The starting design is a nanobody (VHH) aimed at a bacterial kinase inhibitor, or possibly one domain of it, and it sits on a patch made mostly of loops. All structures and outcomes here come from computation, with nothing measured at the bench.

Target: MKRSAIFAAALASTLAVPALADGFILTSPDIAEGQQLSNDSVFQGFGCEGGNVAPALEWSGAPEGTESFAVTVYDPDAPTGSGWWHWFAFNIPADVTSMPAGSVVSGVQLTNDYGATGFGGACPPPGEVHRYQFTVHALGTTLEIDNSVSNALAGFMVNANSLASATITAVYNR

Starting nanobody: QVQLVESGGGLVQVGGSLRLSCVVSGSDFSRNMVGWYRQAPGKRREMVADILHFGAASYAGSVKGRFTISRDNAKKTSYLQMNNVKPEDTGVYYCRLLKSRTYWGQGTQVTVSS

In silico complex, binder last:
Amino acid sequence: MKRSAIFAAALASTLAVPALADGFILTSPDIAEGQQLSNDSVFQGFGCEGGNVAPALEWSGAPEGTESFAVTVYDPDAPTGSGWWHWFAFNIPADVTSMPAGSVVSGVQLTNDYGATGFGGACPPPGEVHRYQFTVHALGTTLEIDNSVSNALAGFMVNANSLASATITAVYNR
Amino acid sequence: QVQLVESGGGLVQVGGSLRLSCVVSGSDFSRNMVGWYRQAPGKRREMVADILHFGAASYAGSVKGRFTISRDNAKKTSYLQMNNVKPEDTGVYYCRLLKSRTYWGQGTQVTVSS
């Protein structure tokens, strides 16, 4: 076959399927990859005047053998040397595949790095753009830890038991 | 039951000093962010200062350099040291504790007289 004729004709369907990366997918009506977080998900305090509402999250396609989910929000750009954990929830039942905005989470919630249980919104230093990594993990077990452990320890346990994960990285600056 | 009790409010002369205290009960306190907010007559409640459980603090621009927030975790107490007070500092000062939700105290009145 002539090389030029085939390439021109065959472009109709090639590689237009971003979802083929795997079957485990995280979506949201409230956040998108690379998008500035809305004021609803900005922290309320420490100089920020946001709504402090966790964005809606939906996931699907968990691998066979999933026993629980974990949901995290992590800012790797916070000037702490260790990032900033905005949210860490785990032991979410395997039949839960969505969380409406601001909803009560089924599972265990850790103390975030603001010192509060649950979601703490974005509040980077003025003039800095930070990434906010919203990740859902499908775990092959429930975790035998309680809400007194550090986010770092819980993160180790999640990663050790993760069958799949999906992330949306939002951004925010003020 | 989480309870926050403010004290130390009162009448203070312009340029003077006042120290507010907030005693917290029914909480571990040492793991929670605590702050001071104020409401002047006819205005919205506004942030004055917040302090994280490990001691990092943030201040409203209008009070920076004049007010200092601190905490004593052993006494489950937050302090607001108000120095060089101005008439615009008049208002009801509320202690705020952030935990699973926000908790507020009843407030203590500060009145700056000229």
């Amino acid at each position: 076959m002539k090389r030029s004729a085939i390439f021109a004709a065959a472009l109709a369907s090639t590689l237009a399927v971003p979802a083929l990366a795997d079957g485990f997918i995280l979506t949201s009506p409230d956040i998108a990859e690379g998008q500035q977080l809305s004021n609803d998900s900005v922290f309320q305090g420490f100089g920020c005047e946001g709504g402090n509402v966790a964005p809606a999250l939906e996931w699907s396609g968990a691998p066979e053998g999933t026993e629980s989910f974990a949901v995290t929000v992590y800012d790797p750009d916070a000037p702490t040397g260790s990032g900033w954990w905005h949210w860490f929830a785990f032991n979410i039942p395997a039949d839960v595949t969505s969380m409406p905005a601001g909803s009560v989470v089924s599972g265990v919630q850790l103390t975030n790095d603001y010192g509060a249980t649950g979601f703490g919104g974005a509040c980077p230093p003025p003039g800095e753009v930070h990434r906010y990594q919203f990740t859902v993990h499908a775990l092959g077990t429930t975790l035998e830890i309680d809400n007194s452990v550090s986010n770092a320890l819980a993160g180790f346990m999640v990663n050790a038991n993760s069958l799949a994960s999906a992330t949306i990285t939002a951004v925010y600056n003020r | 039951q989480v309870q926050l009790v403010e004290s130390g409010g009162g009448l203070v002369q312009v340029g003077g000093s006042l120290r507010l205290s907030c005693v917290v009960s029914g909480s571990d306190f040492s793991r929670n962010m605590v702050g001071w907010y104020r409401q002047a007559p006819g205005k919205r409640r506004e942030m004055v200062a917040d302090i994280l459980h490990f001691g990092a603090a943030s201040y409203a621009g209008s009070v920076k350099g004049r007010f200092t927030i601190s905490r004593d975790n052993a006494k489950k107490t937050s302090y607001l040291q108000m120095n060089n007070v101005k008439p615009e500092d008049t208002g009801v000062y509320y202690c705020r504790l952030l935990k699973s939700r926000t908790y507020w105290g009843q407030g203590t009145q500060v009145t700056v007289s000229s």

Numbering is sequential along each chain, with no antibody scheme applied. From CDR2, L52 nestles against the target's F46, W84 and Y114, while F54 rests on W84, the only strand residue at the site. D50 and S58 also lie against F46. The target's F43 meets M33 from CDR1 and L98 from CDR3, and L98 reaches A116 too. Hydrogen bonds to the target's backbone complete the interface: N32 to G115, D50 to F46, R96 to Q44, and the backbone of K99 to T117.

Every swap below is in the nanobody, and each candidate is built on the best design so far.

## Candidate 1: positions 33 and 54

M33D/F54L underperforms the starting design in silico by a wide margin. M33 lay against the target's F43 and F54 against W84, but the variant has no reliable pose from which to read new contacts. Aspartate brings a charge to a greasy ring, and leucine lacks phenylalanine's flat face, so either could be responsible. Neither is kept.

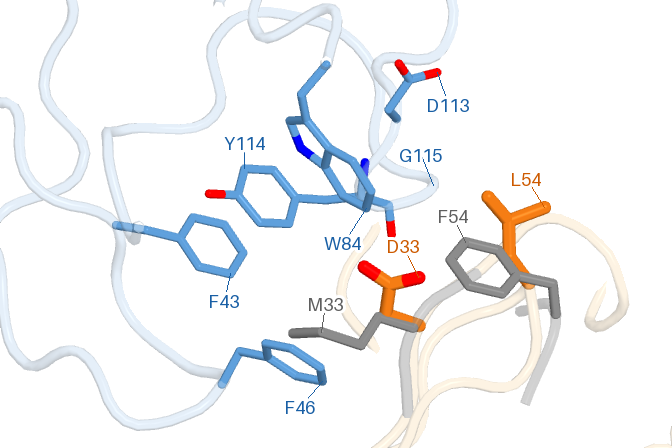
M33D/F54L laid onto the earlier pose near the target's F43, F46 and W84, with old side chains gray, new ones orange and target residues blue. Only one of the repeated predictions is pictured each time, with dashes for its possible hydrogen bonds; only those that persist from model to model count as bonds in the text.

## Candidate 2: positions 54 and 96

With F54Y/R96P, the modelled interaction gets much weaker, and the placement becomes uncertain. Tyrosine retains the ring that met the target's W84, adding only a hydroxyl. Proline cannot replace the hydrogen bond from R96 to Q44, and it constrains the base of CDR3. That makes it the likelier culprit, though the pair doesn't clear tyrosine.

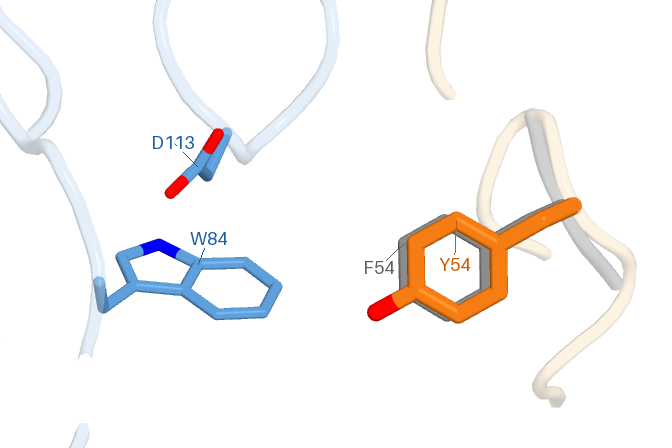
F54Y laid onto the earlier pose, beside the target's W84 and D113.

## Candidate 3: position 96

R96L on its own is computed to be strongly unfavorable. Arginine's long, polar side chain reached the backbone of the target's Q44, whereas leucine's is shorter and has no hydrogen-bond donor. No convincing pose remains. This lone swap shows that the position matters, and losing that bond would explain both the leucine and proline results.

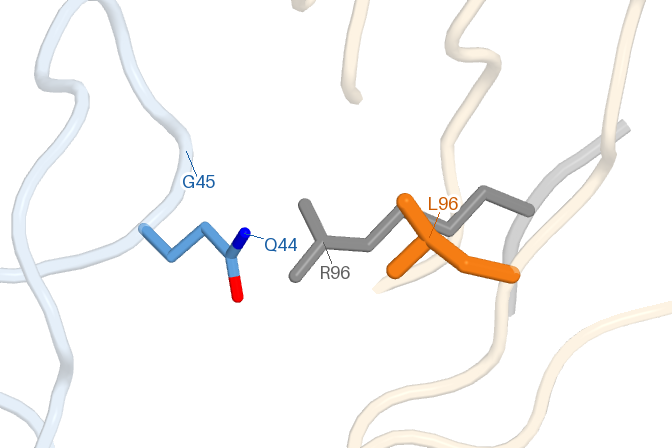
R96L next to the target's Q44 and G45.

## Candidate 4: positions 52 and 98

The modelled interaction weakens sharply with L52G/L98G. In the starting design, L52 fits among the target's F46, W84 and Y114, and L98 covers F43 and A116. Glycine removes both side chains and loosens both loops. The resulting complex is poorly defined, plausibly because so much hydrophobic packing is gone.

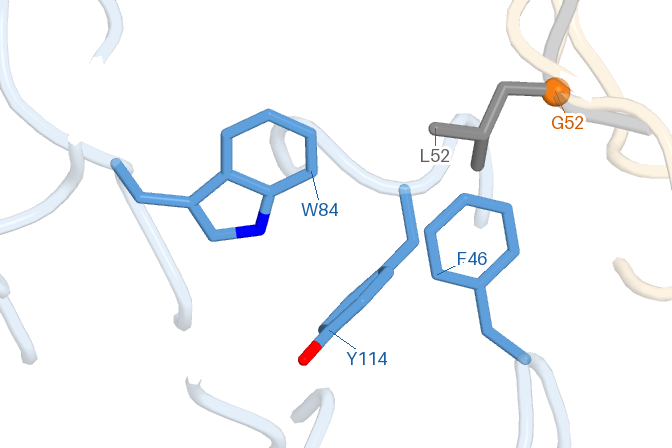
L52G laid onto the earlier pose, among the target's F46, W84 and Y114.

## Candidate 5: positions 33 and 52

M33Y/L52I also underperforms badly in silico, with no dependable pose. Both positions stay largely hydrophobic, which suggests that shape counts. Tyrosine is bulkier and stiffer than the methionine that met the target's F43, and isoleucine branches closer to the backbone than the leucine in the aromatic cluster. Their separate effects are unknown.

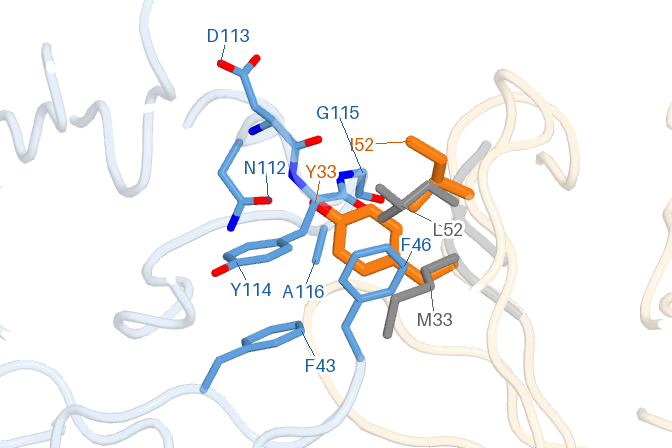
M33Y/L52I laid onto the earlier pose, with the target's F43, F46 and the stretch from N112 to A116.

## Candidate 6: positions 32 and 50

N32L/D50V is computed to be highly unfavorable. N32 hydrogen-bonded to the backbone of the target's G115, and D50 to that of F46 while also lying against that residue. Neither nonpolar side chain can form such a bond, which may be why the nanobody finds no clear position. The starting design is still the best so far.

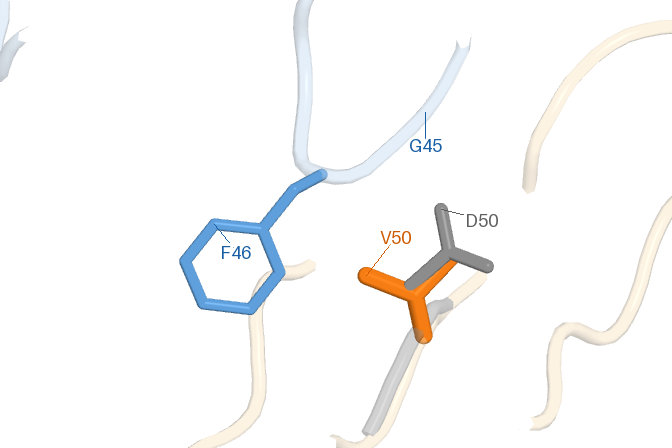
D50V laid onto the earlier pose, by the target's G45 and F46.

## Candidate 7: position 58

S58T makes the modelled interaction weaker, though less drastically than the preceding swaps. Serine sat against the target's F46, and threonine adds just a methyl group. A branch so near the backbone may fit poorly there, but the new pose is too uncertain to confirm a clash.

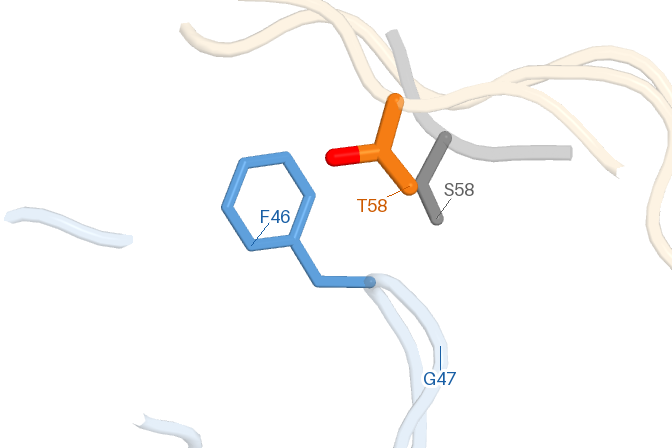
S58T alongside the target's F46 and G47.

## Candidate 8: positions 31 and 32

In silico, R31L/N32L underperforms by a long way and yields no trustworthy pose. R31 only grazed the target's T111 and G115, while N32 made its hydrogen bond to G115. Two adjacent leucines may suit this polar stretch of CDR1 poorly. N32L has now appeared in two losing pairs, but never alone.

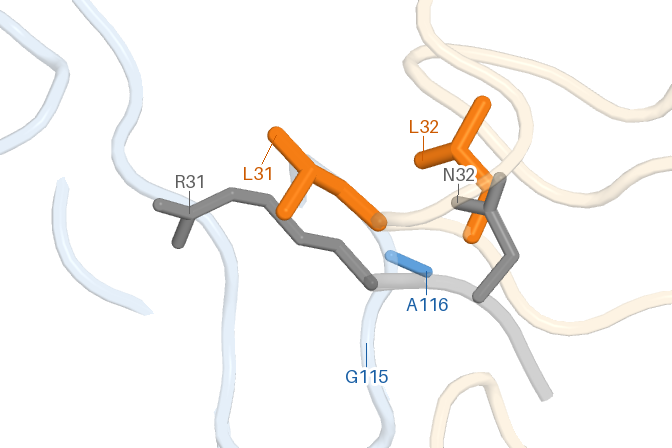
R31L/N32L near the target's G115 and A116.

## Candidate 9: positions 52 and 58

For L52S/S58N, the computed effect is very unfavorable, and the binding arrangement is unresolved. Both original residues touched the target's F46, with L52 also meeting W84 and Y114. Serine is probably too small and polar to fill leucine's place among those rings. Any effect of the asparagine cannot be separated out.

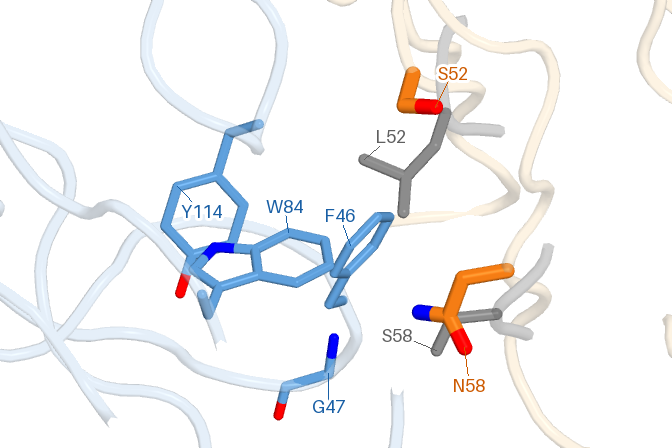
L52S/S58N with the target's F46, G47, W84 and Y114.

## Candidate 10: position 98

L98N underperforms in silico, plainly but not as steeply as the paired swaps so far. Asparagine is close to leucine in size, yet it offers a polar amide to the target's F43 and A116. Although the variant cannot be placed with confidence, the result suggests that this spot needs a nonpolar surface.

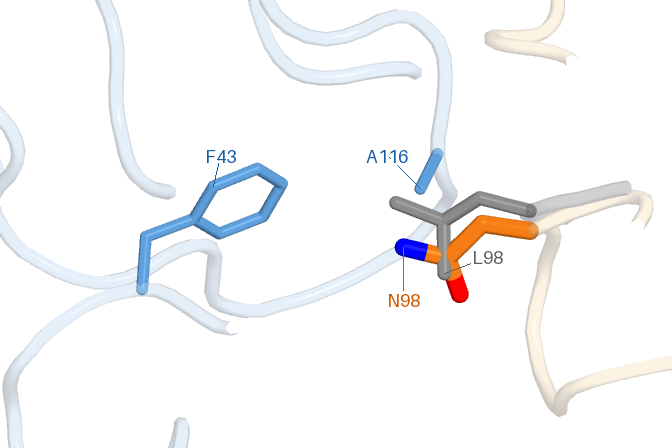
L98N facing the target's F43 and A116.

## Candidate 11: positions 31 and 98

The modelled interaction gets far weaker under R31K/L98P, leaving no settled pose. Lysine preserves the charge at a position that scarcely touched the target. Proline shortens the side chain that covered the target's F43 and A116, and may bend CDR3 beside the backbone bond to T117. It is the more natural suspect, given the loss with L98N.

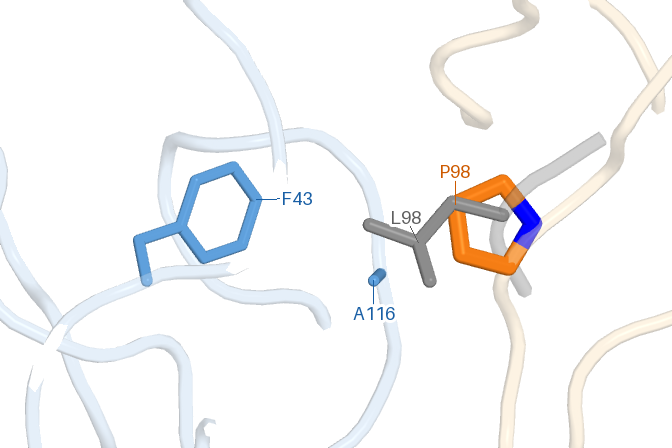
L98P beside the target's F43 and A116.

## Candidate 12: positions 31 and 54

R31H/F54Q is computed to be deeply unfavorable, again without a credible pose. Histidine alters a glancing contact with the target's T111 and G115, while glutamine removes the ring that rested on W84. Lost aromatic packing is a reasonable guess, though neither position has been changed alone. None of the swaps up to here is carried forward.

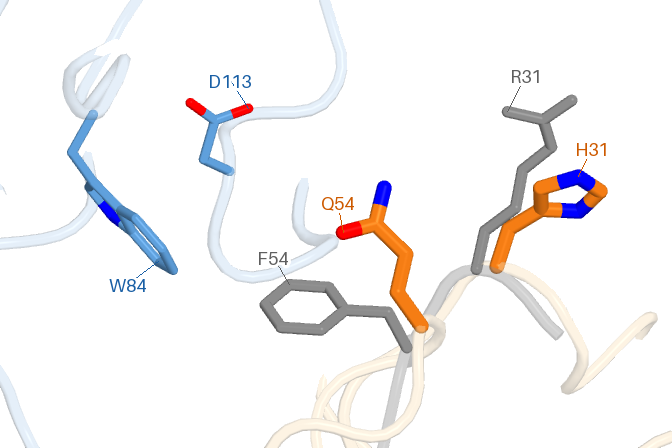
R31H/F54Q with the target's W84 and D113.

## Candidate 13: positions 32 and 58

N32A/S58E outperforms the starting design in silico and becomes the best design so far. A32 gives up the hydrogen bond and only brushes the target's G115. E58 lies against F46 as serine did, and the nanobody's framework residue M47 gains a contact with the target's G47.

The N32 bond is therefore dispensable in this setting, so the N32L losses may reflect leucine's bulk or the accompanying swaps. Glutamate's longer side chain, unbranched near the backbone, may lie along F46 more comfortably than threonine does. Neither swap can take sole credit.

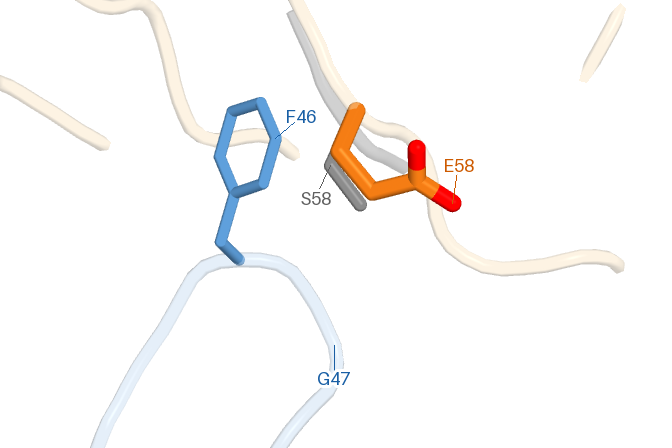
S58E by the target's F46 and G47.

## Candidate 14: positions 99 and 101

Adding K99S/R101G makes the modelled interaction stronger, and both swaps are kept. In the previous design, K99 only skimmed the target's G115, A116 and T117. S99 recovers the backbone-to-backbone hydrogen bond with T117 seen at the start. Position 101 has no steady target contact before or after. Since the bond uses main-chain atoms, the smaller residues may help by letting CDR3 settle, though removing two positive charges could also matter.

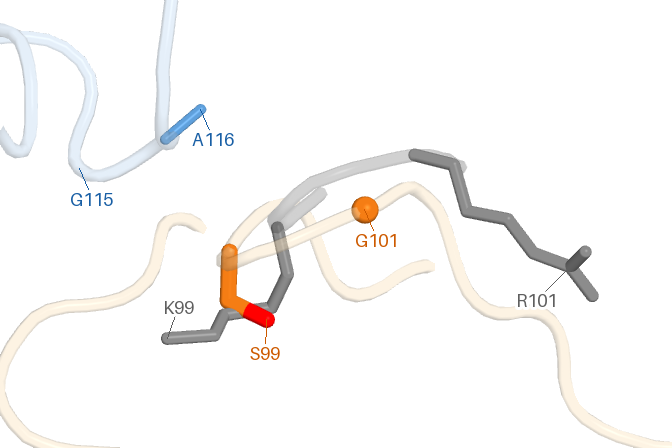
K99S/R101G near the target's G115 and A116.

## Candidate 15: position 102

T102D is computed to be favorable and joins the best design so far. Threonine had no consistent contact with the target, and aspartate just grazes its Q44. The gain belongs to this swap, but so faint a contact hardly explains it. An effect on CDR3's shape or charge is possible.

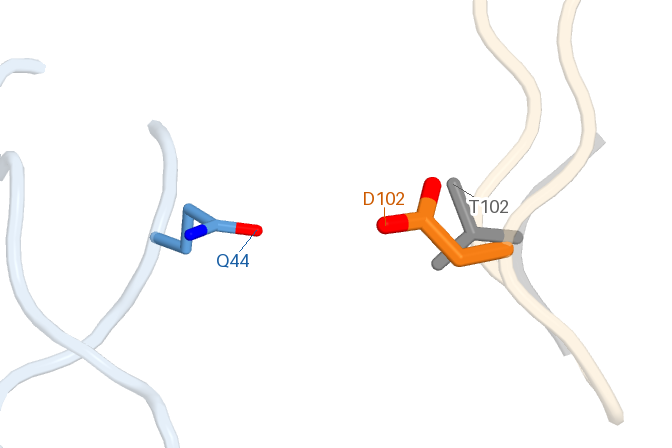
T102D near the target's Q44.

## Candidate 16: positions 50 and 52

D50N/L52W heavily underperforms the best design so far in silico and is dropped. Asparagine can still hydrogen-bond, but it changes the charge and bonding pattern where D50 met the backbone of the target's F46. Tryptophan may be too large for leucine's space among F46, W84 and Y114. With no reliable pose, both explanations stay open.

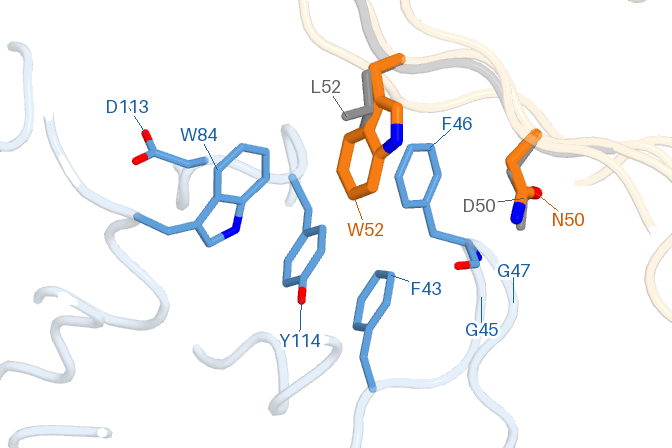
D50N/L52W laid onto the earlier pose, with target residues including F46, W84 and Y114.

## The final design and what the target wants

The overall best is candidate 15, carrying N32A/S58E/K99S/R101G/T102D. It far outperforms the start in silico, and its interface is confidently predicted.

Final nanobody: QVQLVESGGGLVQVGGSLRLSCVVSGSDFSRAMVGWYRQAPGKRREMVADILHFGAAEYAGSVKGRFTISRDNAKKTSYLQMNNVKPEDTGVYYCRLLSSGDYWGQGTQVTVSS

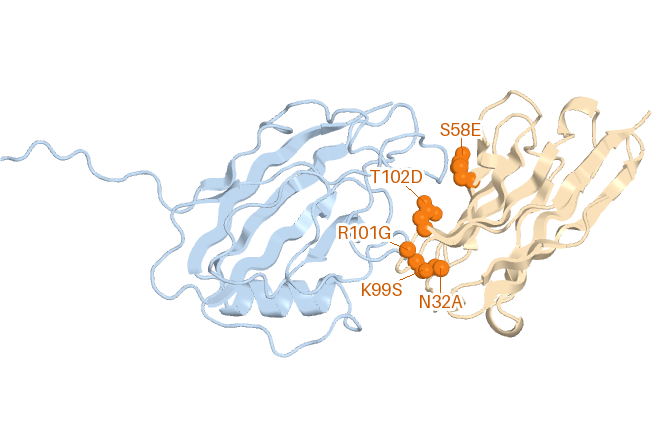
The final complex, with the target pale blue, the nanobody pale orange and side chains that differ from the start as orange spheres.

The predictions favor keeping the nanobody's hydrophobic core: L52 among the target's F46, W84 and Y114, F54 on W84, M33 on F43, and L98 on F43 and A116. They also favor polar side chains that reach the target's backbone, R96 for Q44 and D50 for F46. Single swaps support R96 and L98 directly, while the evidence for the others comes from pairs.

The modelled gains lie around that core, with a small residue at 32, glutamate at 58, serine at 99 keeping the backbone bond to T117, and a less positive CDR3 with G101 and D102. In the final model, R31 also rests on the target's T111, and M47 on its F46 and G47.

The computed results argue against leucine at 96, asparagine at 98 and threonine at 58. More tentatively, they discourage leucine at 32, proline at 96 or 98, and changes to the size, shape or polarity of the core side chains.